Mutating a minibinder against a Bacteroidota peptidoglycan domain protein

The target was a peptidoglycan domain protein from Bacteroidota, or possibly one domain of it. The site lay near its C-terminus, where helices flanking a short glycine loop presented hydrophobic side chains among serines, lysines and aspartates.

Target sequence: MANFSKAIDLILKNEGGYQAHPNDKGNYNSKGQLVGTKYGISAKTLEGWKAYPVTTIDMQNLSITEAKEIYFKYYWLRIQGNSIQDQDNAELIFDHSVNAGVGGASKLVQKVLNGFGASLSVDGEIGSQTLHVLNVTNQNRFFDAFKKARVSYYISISGGSNSVFAKGWIKRVLDFEKKK

Starting binder, 94 residues: MSRRAQREADRRELRRLARLAFDAKSLPPGERERAYREIEEEFRAFFLRRKAFFGSPVSDARIGDRARVIVDAIKGLPDSQFSYVEEALDGLLD

Backbone model:
């Protein structure tokens, strides 16, 4: 069974502390105020967690422990991470869900498995049927296919500000390695 | 030409351009950078031809960005990582 503590360390090693670059849309709360991002948690994500428009002080005071709780509840549990047997595949899927959203990552899982001959609904929700198919498929085969699908995804969305980040995202994907 | 036949021809062309970009690492450094720019332009022209043929709503600017990203992703890759990018290009033809 996959371990969240290992997976979240992988995510956070590449996330900086507090930043408030004015050109980063994630730094703005629902009132249009520049409040920043910390540990990769955007202003609007923290607003959803706190249930009020957050301030710069709220963002700066976000603890690493609370950031991990947000990643756990909003991403890891949503992809059924605790029930994915292979650690490397859980980390690869989790990483994509953080970068591209849980729905998009879940659809990509379903599309890859359907490419192996499954007949899953591509509904963006990892339920028991998707999870069963994922856990019984060849894990190295899935790992390779999902990496390729992520590379194609980042190339396909390239444009404007996304182009600046796309090569970094692709390199991040290419550096994932399947452990024995 | 049918859409299936065009897709197959396009797959071959994408693979050819990707191989050229990968092999450019064997050129002297000054020539290498020129080769990357020329190959990037070939990718851009390829995607513009596909846009015209299939009627895609993707903007010309986004097409240019895709071309740049593909070449940047291939630069300096070991053989094992290049195969992932080469095969991932097939997904852009869907």
């Amino acid at each position: 069974m996959a371990n969240f503590s290992k997976a979240i360390d992988l995510i956070l090693k590449n996330e900086g502390g507090y930043q408030a670059h004015p050109n980063d849309k994630g730094n703005y709360n629902s009132k249009g105020q520049l409040v920043g991002t910390k540990y990769g948690i955007s202003a609007k994500t923290l607003e959803g967690w706190k249930a009020y428009p957050v301030t710069t002080i709220d963002m700066q005071n976000l603890s690493i422990t609370e950031a991990k709780e947000i990643y756990f509840k909003y991403y890891w549990l949503r992809i059924q991470g605790n029930s994915i047997q292979d650690q490397d595949n859980a980390e690869l899927i989790f990483d994509h869900s953080v970068n591209a959203g849980v729905g998009g990552a879940s659809k990509l899982v379903q599309k890859v498995l359907n490419g192996f001959g499954a007949s899953l609904s591509v509904d963006g929700e990892i339920g028991s049927q998707t999870l069963h198919v994922l856990n019984v498929t060849n894990q190295n085969r899935f790992f390779d296919a999902f990496k390729k699908a992520r590379v194609s995804y980042y190339i396909s969305i390239s444009g404007g500000s996304n182009s600046v980040f796309a090569k970094g995202w692709i390199k991040r994907v290419l550096d994932f390695e399947k452990k024995k | 030409m049918s859409r299936r036949a065009q897709r197959e021809a396009d797959r071959r062309e994408l693979r050819r351009l990707a191989r050229l970009a990968f092999d450019a690492k064997s050129l002297p450094p000054g020539e290498r950078e020129r080769a990357y720019r020329e190959i990037e332009e070939e990718f851009r022209a390829f995607f513009l031809r596909r846009k015209a043929f299939f009627g895609s709503p993707v903007s010309d600017a986004r097409i240019g960005d895709r071309a740049r990203v593909i070449v940047d992703a291939i630069k300096g890759l070991p053989d094992s990582q290049f195969s992932y990018v080469e095969e991932a290009l097939d997904g852009l033809l869907d």

The structures and outcomes described here were all computed, and no affinity was measured.

The binder met the site with its third and fourth helices and the loop between them. Helix 3 lay across the target's Ile155, the Gly159–Gly160 loop, Ala166 and Ile170. The connecting loop covered the target's Leu174, and helix 4 ran along the target from Asp144 to Ile155. Each variant was made from, and compared with, the best design so far, called the template.

The first variant put aspartate in place of Tyr84, in helix 4, and scored below the starting design. The tyrosine had hydrogen-bonded to the target's Asp144 and rested against Lys147 and Lys148. The variant could not be placed reliably, but aspartate probably lacked the reach to cover the lysines and brought a negative charge close to Asp144.

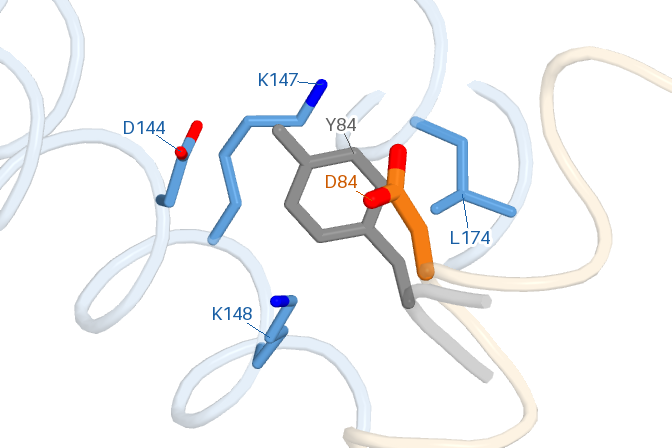
Aspartate in place of binder Tyr84, with the old side chain gray, the new one orange, and target Asp144, Lys147, Lys148 and Leu174 blue. Dashes in these pictures mark polar contacts in a single prediction; the description keeps to bonds found in a majority of the models.

Phenylalanine in place of Arg62 and methionine in place of Arg66, both in helix 3, scored far above the starting design. Arg62 had hydrogen-bonded to the target backbone at Ser158, whereas the phenylalanine lay against Ile157 and Gly159. Met66 kept the arginine's contact with target Ile155 but gave up its packing and backbone hydrogen bond at Ser156. Elsewhere, binder Leu92 gained contact with target Ser152, and binder Asp65 lost contact with target Ser158. Nonpolar side chains may have suited this uncharged patch, though the pair did not show how the gain was divided. This variant became the template.

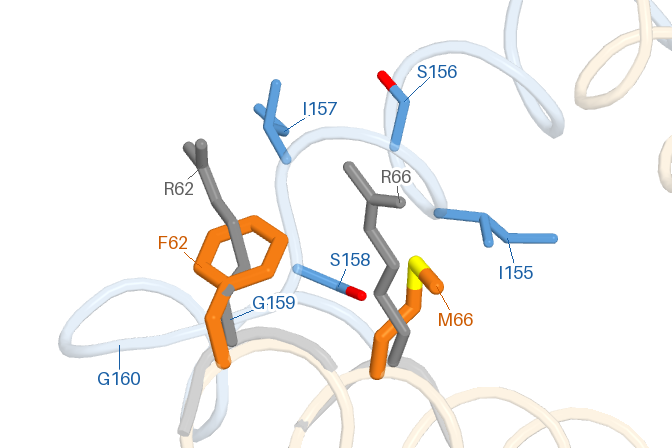
Phenylalanine and methionine in place of binder Arg62 and Arg66, beside target residues Ile155 through Gly160.

With proline in place of Leu77, the design fell far below the template. This loop leucine had leaned on the target's Leu174, and the variant gave no trustworthy arrangement of the complex. Proline could have both shortened that hydrophobic contact and distorted the turn between the binding helices.

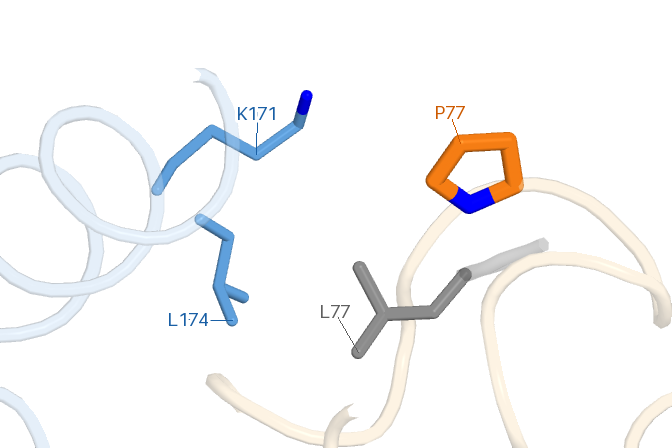
Proline in place of binder Leu77, overlaid on the template's pose near target Lys171 and Leu174.

A variant with isoleucine in place of Met66 and phenylalanine in place of Leu92 also scored far below the template. Both original residues had touched the target's Ile155, with Leu92, at the end of helix 4, reaching Ser152 and Ser156 too. The new contacts were uncertain. A branched side chain and a rigid ring might have crowded this spot, but either alone could have been responsible.

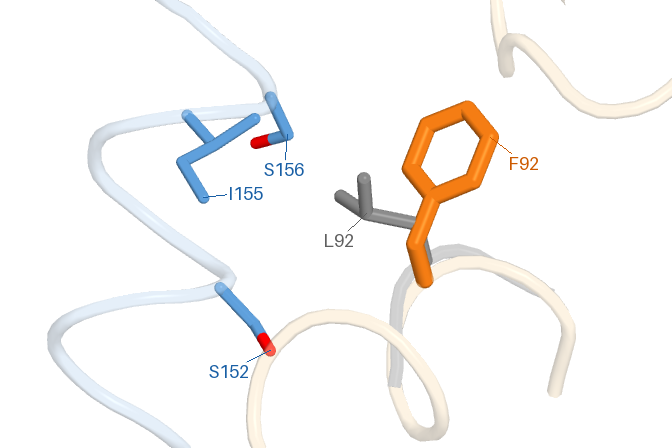
Phenylalanine in place of binder Leu92, superimposed on the template's pose beside target Ser152, Ile155 and Ser156.

Valine in place of Leu89, combined with alanine in place of Leu92, scored far below the template. In helix 4, Leu89 had only grazed the target's Ile155, while Leu92 had covered it and the neighbouring serines. No dependable model of the complex emerged; trimming both leucines plausibly removed too much hydrophobic surface.

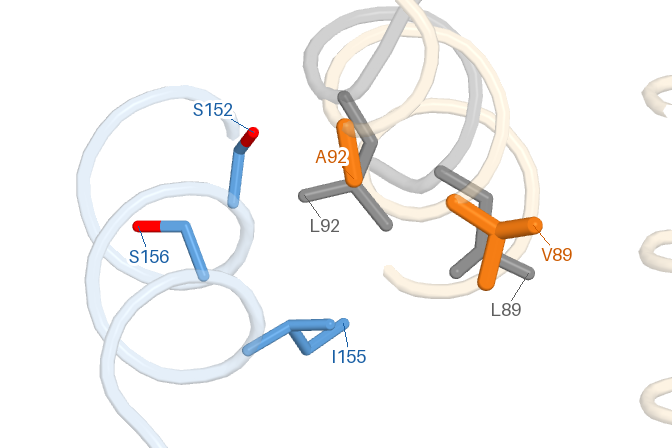
Valine and alanine in place of binder Leu89 and Leu92, with target Ser152, Ile155 and Ser156.

Next came glutamate in place of Asp65 and arginine in place of Leu92, which scored far below the template. From helix 3, Asp65 had touched the target's Gly159 and Ser163 and hydrogen-bonded to the Gly160 backbone; glutamate retained only the Ser163 contact. Arg92 touched target Ser156 but left Ser152 and Ile155, although binder Leu89 now met that isoleucine. Glutamate may have been too long for the loop, and arginine too polar for Ile155, but their effects could not be separated.

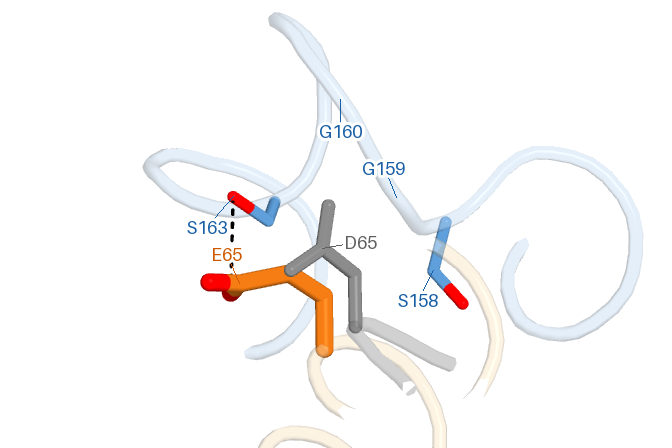
Glutamate in place of binder Asp65, near target Ser158, Gly159, Gly160 and Ser163.

Lysine in place of Tyr84 and leucine in place of Gly91, both in helix 4, brought the score far below the template's. Here the tyrosine had contacted target Leu174 as well as Asp144, Lys147 and Lys148, while the glycine had scarcely reached target Ser152. The variant's placement was unreliable. Lysine would have traded the ring for a positive charge beside the target's lysines, and leucine may have lacked room.

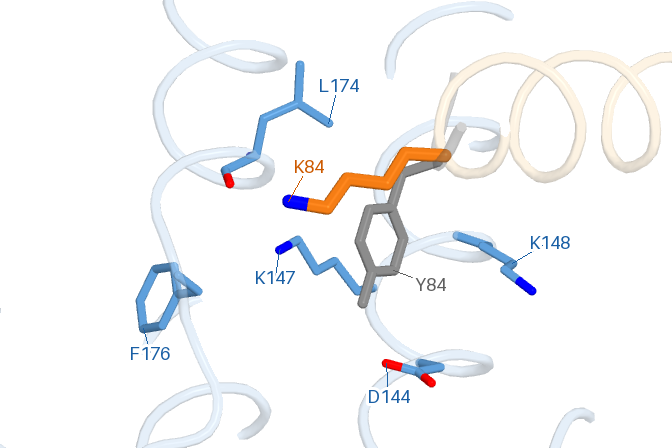
Lysine in place of binder Tyr84, laid onto the template's pose among target Asp144, Lys147, Lys148, Leu174 and Phe176.

Isoleucine in place of Leu14, in helix 1, together with arginine in place of Glu42, in helix 2, scored above the template. Neither position made a persistent contact with the target, before or after. At the interface, binder Leu89 settled against target Ile155 and binder Leu92 lost its contact with target Ser152. The contacts did not really explain the gain, which may have come indirectly through the binder's fold. Both mutations were carried forward.

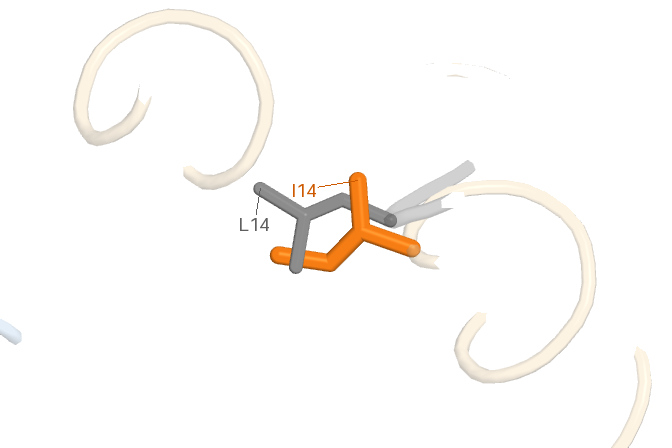
Isoleucine in place of binder Leu14, with no target residue near enough to be shown.

Arginine in place of Phe62, paired with glycine in place of Ala88, scored about level with the new template, which was retained. The arginine touched the target's Gly159 but not Ile157. In helix 4, the glycine lost alanine's side-chain contacts with target Val151 and Ser152 but kept the backbone hydrogen bond to Ser152, and binder Leu92 gained a backbone hydrogen bond to the same serine. The mutations could each have been neutral, or could have cancelled out.

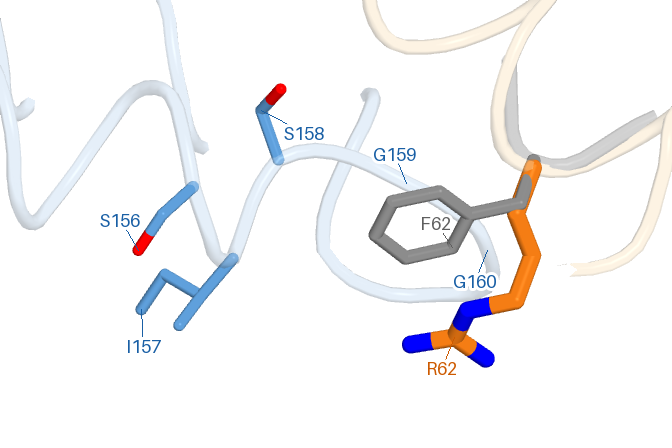
Arginine in place of binder Phe62, beside target residues Ser156 through Gly160.

Valine in place of Phe62 scored below the template. Where the ring had rested on the target's Ile157 and Gly159, valine merely brushed Gly159 and Gly160. Being hydrophobic was apparently not enough without the length to reach Ile157.

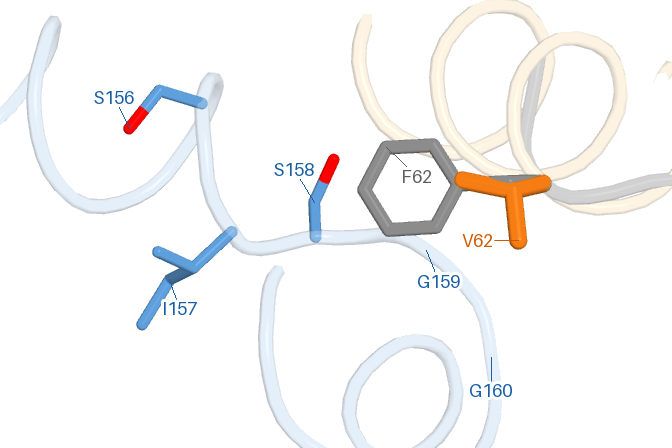
Valine in place of binder Phe62, with target Ser156, Ile157, Ser158, Gly159 and Gly160.

Threonine in place of Leu89 left the score essentially unchanged, and the mutation was not kept. The leucine's contact with target Ile155 disappeared, and threonine formed no lasting contact of its own. The loss seemed tolerable, perhaps because binder Met66, Ile70 and Leu92 also surrounded that isoleucine.

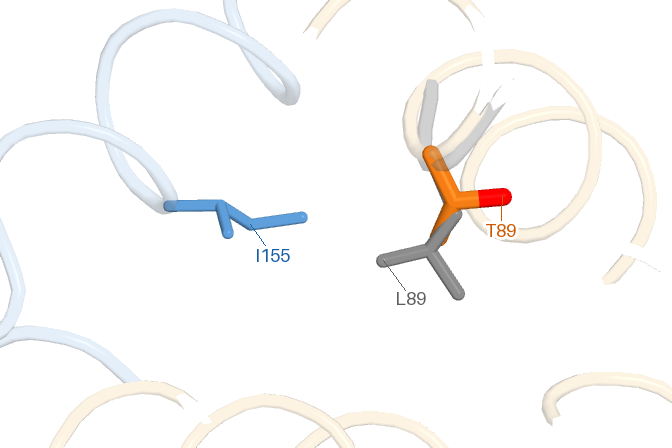
Threonine in place of binder Leu89, near target Ile155.

The variant carrying glycine in place of Ala73 and glutamate in place of Leu92 scored far below the template. The alanine had sat against the target's Ile170, and the leucine against Ile155 and Ser156. With no convincing model of the new interface, the cause was uncertain. Glycine could have loosened helix 3 and uncovered Ile170, while glutamate would have brought charge to a hydrophobic contact.

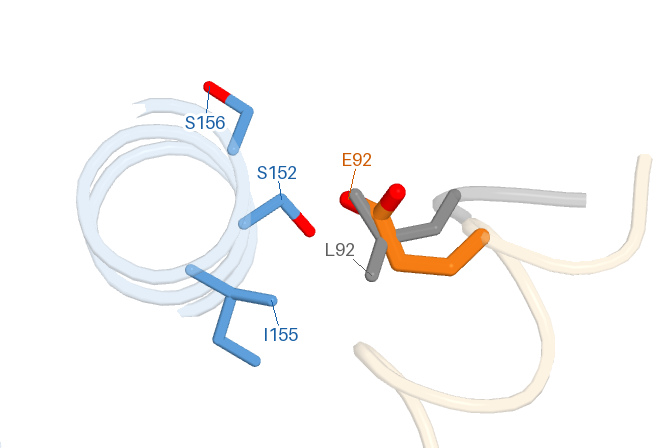
Glutamate in place of binder Leu92, beside target Ser152, Ile155 and Ser156.

Leucine in place of Val69, in helix 3, dropped the score far below the template's. Valine had nestled among the target's Ser158, Ser163 and Ala166. Leucine kept Ser158 and Ala166 but exchanged Ser163 for Lys167. So large a penalty for an extra carbon suggested a shallow recess that fitted valine closely.

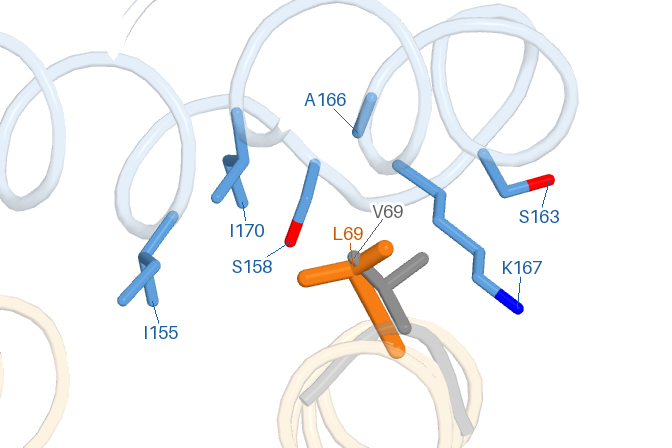
Leucine in place of binder Val69, among target Ile155, Ser158, Ser163, Ala166, Lys167 and Ile170.

On its own, arginine in place of Phe62 scored far below the template. It hydrogen-bonded to the target backbone at Ser156 but abandoned the ring's contacts with Ile157 and Gly159. Binder Met66 also came away from target Ile155, and binder Leu92 from target Ser156. The hydrogen bond apparently did not repay the lost packing, which implied that Gly88 had compensated for the arginine in the earlier pair.

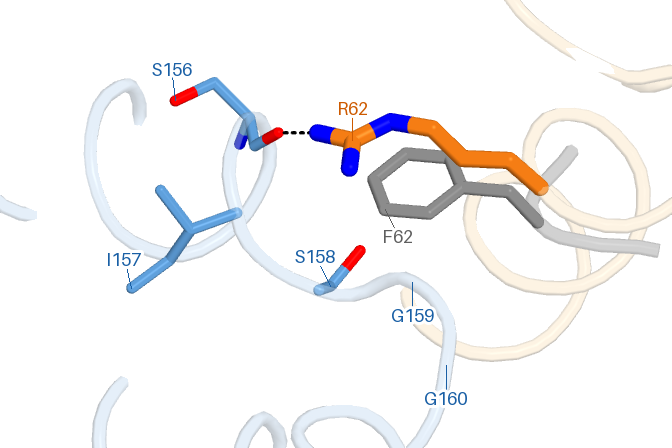
Arginine in place of binder Phe62, shown with the target's Ser156 to Gly160 segment.

Glycine in place of Ala88, made alone, scored above the template and was adopted. As before, the methyl group's contacts with target Val151 and Ser152 vanished, the backbone hydrogen bond to Ser152 survived, and binder Leu92 added its own to that serine. Glycine usually destabilizes a helix, but here it may have let helix 4 approach the target more closely.

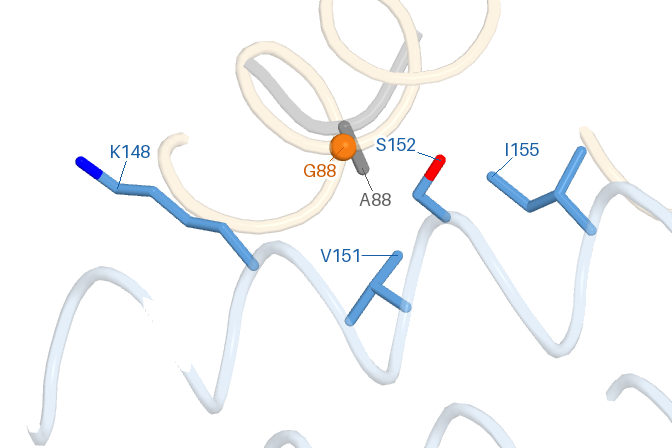
Glycine in place of binder Ala88, opposite target Lys148, Val151, Ser152 and Ile155.

Methionine in place of Asp72, in helix 3, with isoleucine in place of Glu87, in helix 4, scored far below this template. Asp72 had only skimmed the target's Lys167, and Glu87 had lain against its Lys148. The variant could not be positioned with confidence. Removing acidic groups near these lysines may have cost electrostatic attraction, though neither mutation was tested alone.

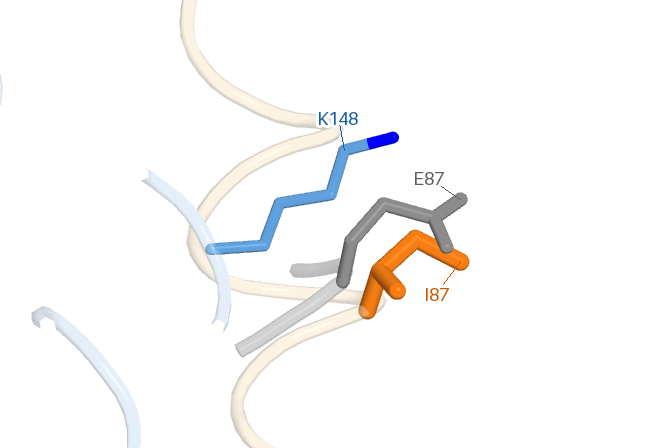
Isoleucine in place of binder Glu87, next to target Lys148.

The best design overall carried isoleucine in place of Leu14, arginine in place of Glu42, phenylalanine in place of Arg62, methionine in place of Arg66 and glycine in place of Ala88. It scored far above the starting design, and its interface was predicted with confidence.

Final sequence: MSRRAQREADRREIRRLARLAFDAKSLPPGERERAYREIEERFRAFFLRRKAFFGSPVSDAFIGDMARVIVDAIKGLPDSQFSYVEEGLDGLLD

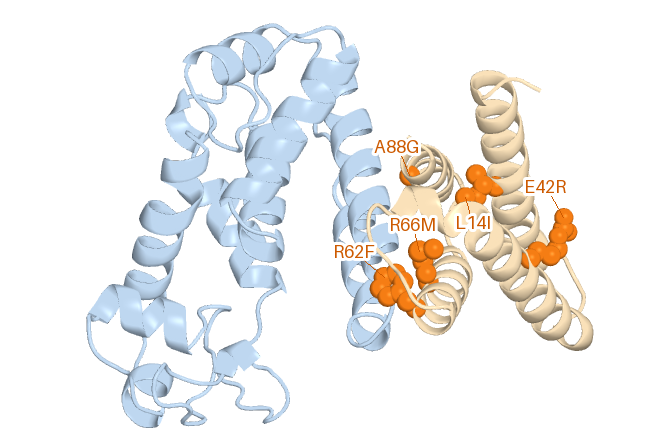
The whole final complex, with the target pale blue, the binder pale orange and the side chains changed from the start as orange spheres.

Taken together, the predictions favored a hydrophobic centre with polar edges. Binder Met66, Ile70, Leu89 and Leu92 surrounded target Ile155, binder Ala73 met target Ile170, and binder Leu77 and Val85 covered target Leu174. On the binder, they preferred phenylalanine at 62 to reach target Ile157, compact valine at 69, tyrosine at 84 to span target Asp144 and the nearby lysines, and glycine at 88 opposite target Ser152. At the edges, binder Asp65 hydrogen-bonded to the target's Gly160 backbone, and binder Gln81, never varied, to target Lys171, Asp175 and the Leu174 backbone. Binder position 89 tolerated threonine, and Ile14 and Arg42 helped as a pair from outside the interface.

The predictions disfavored arginine or valine at binder position 62, leucine at 69, proline at 77 and charge at 84. They also argued for keeping the binder's Leu92 and its acidic Asp65, Asp72 and Glu87, though less firmly, since these were only ever changed alongside another residue.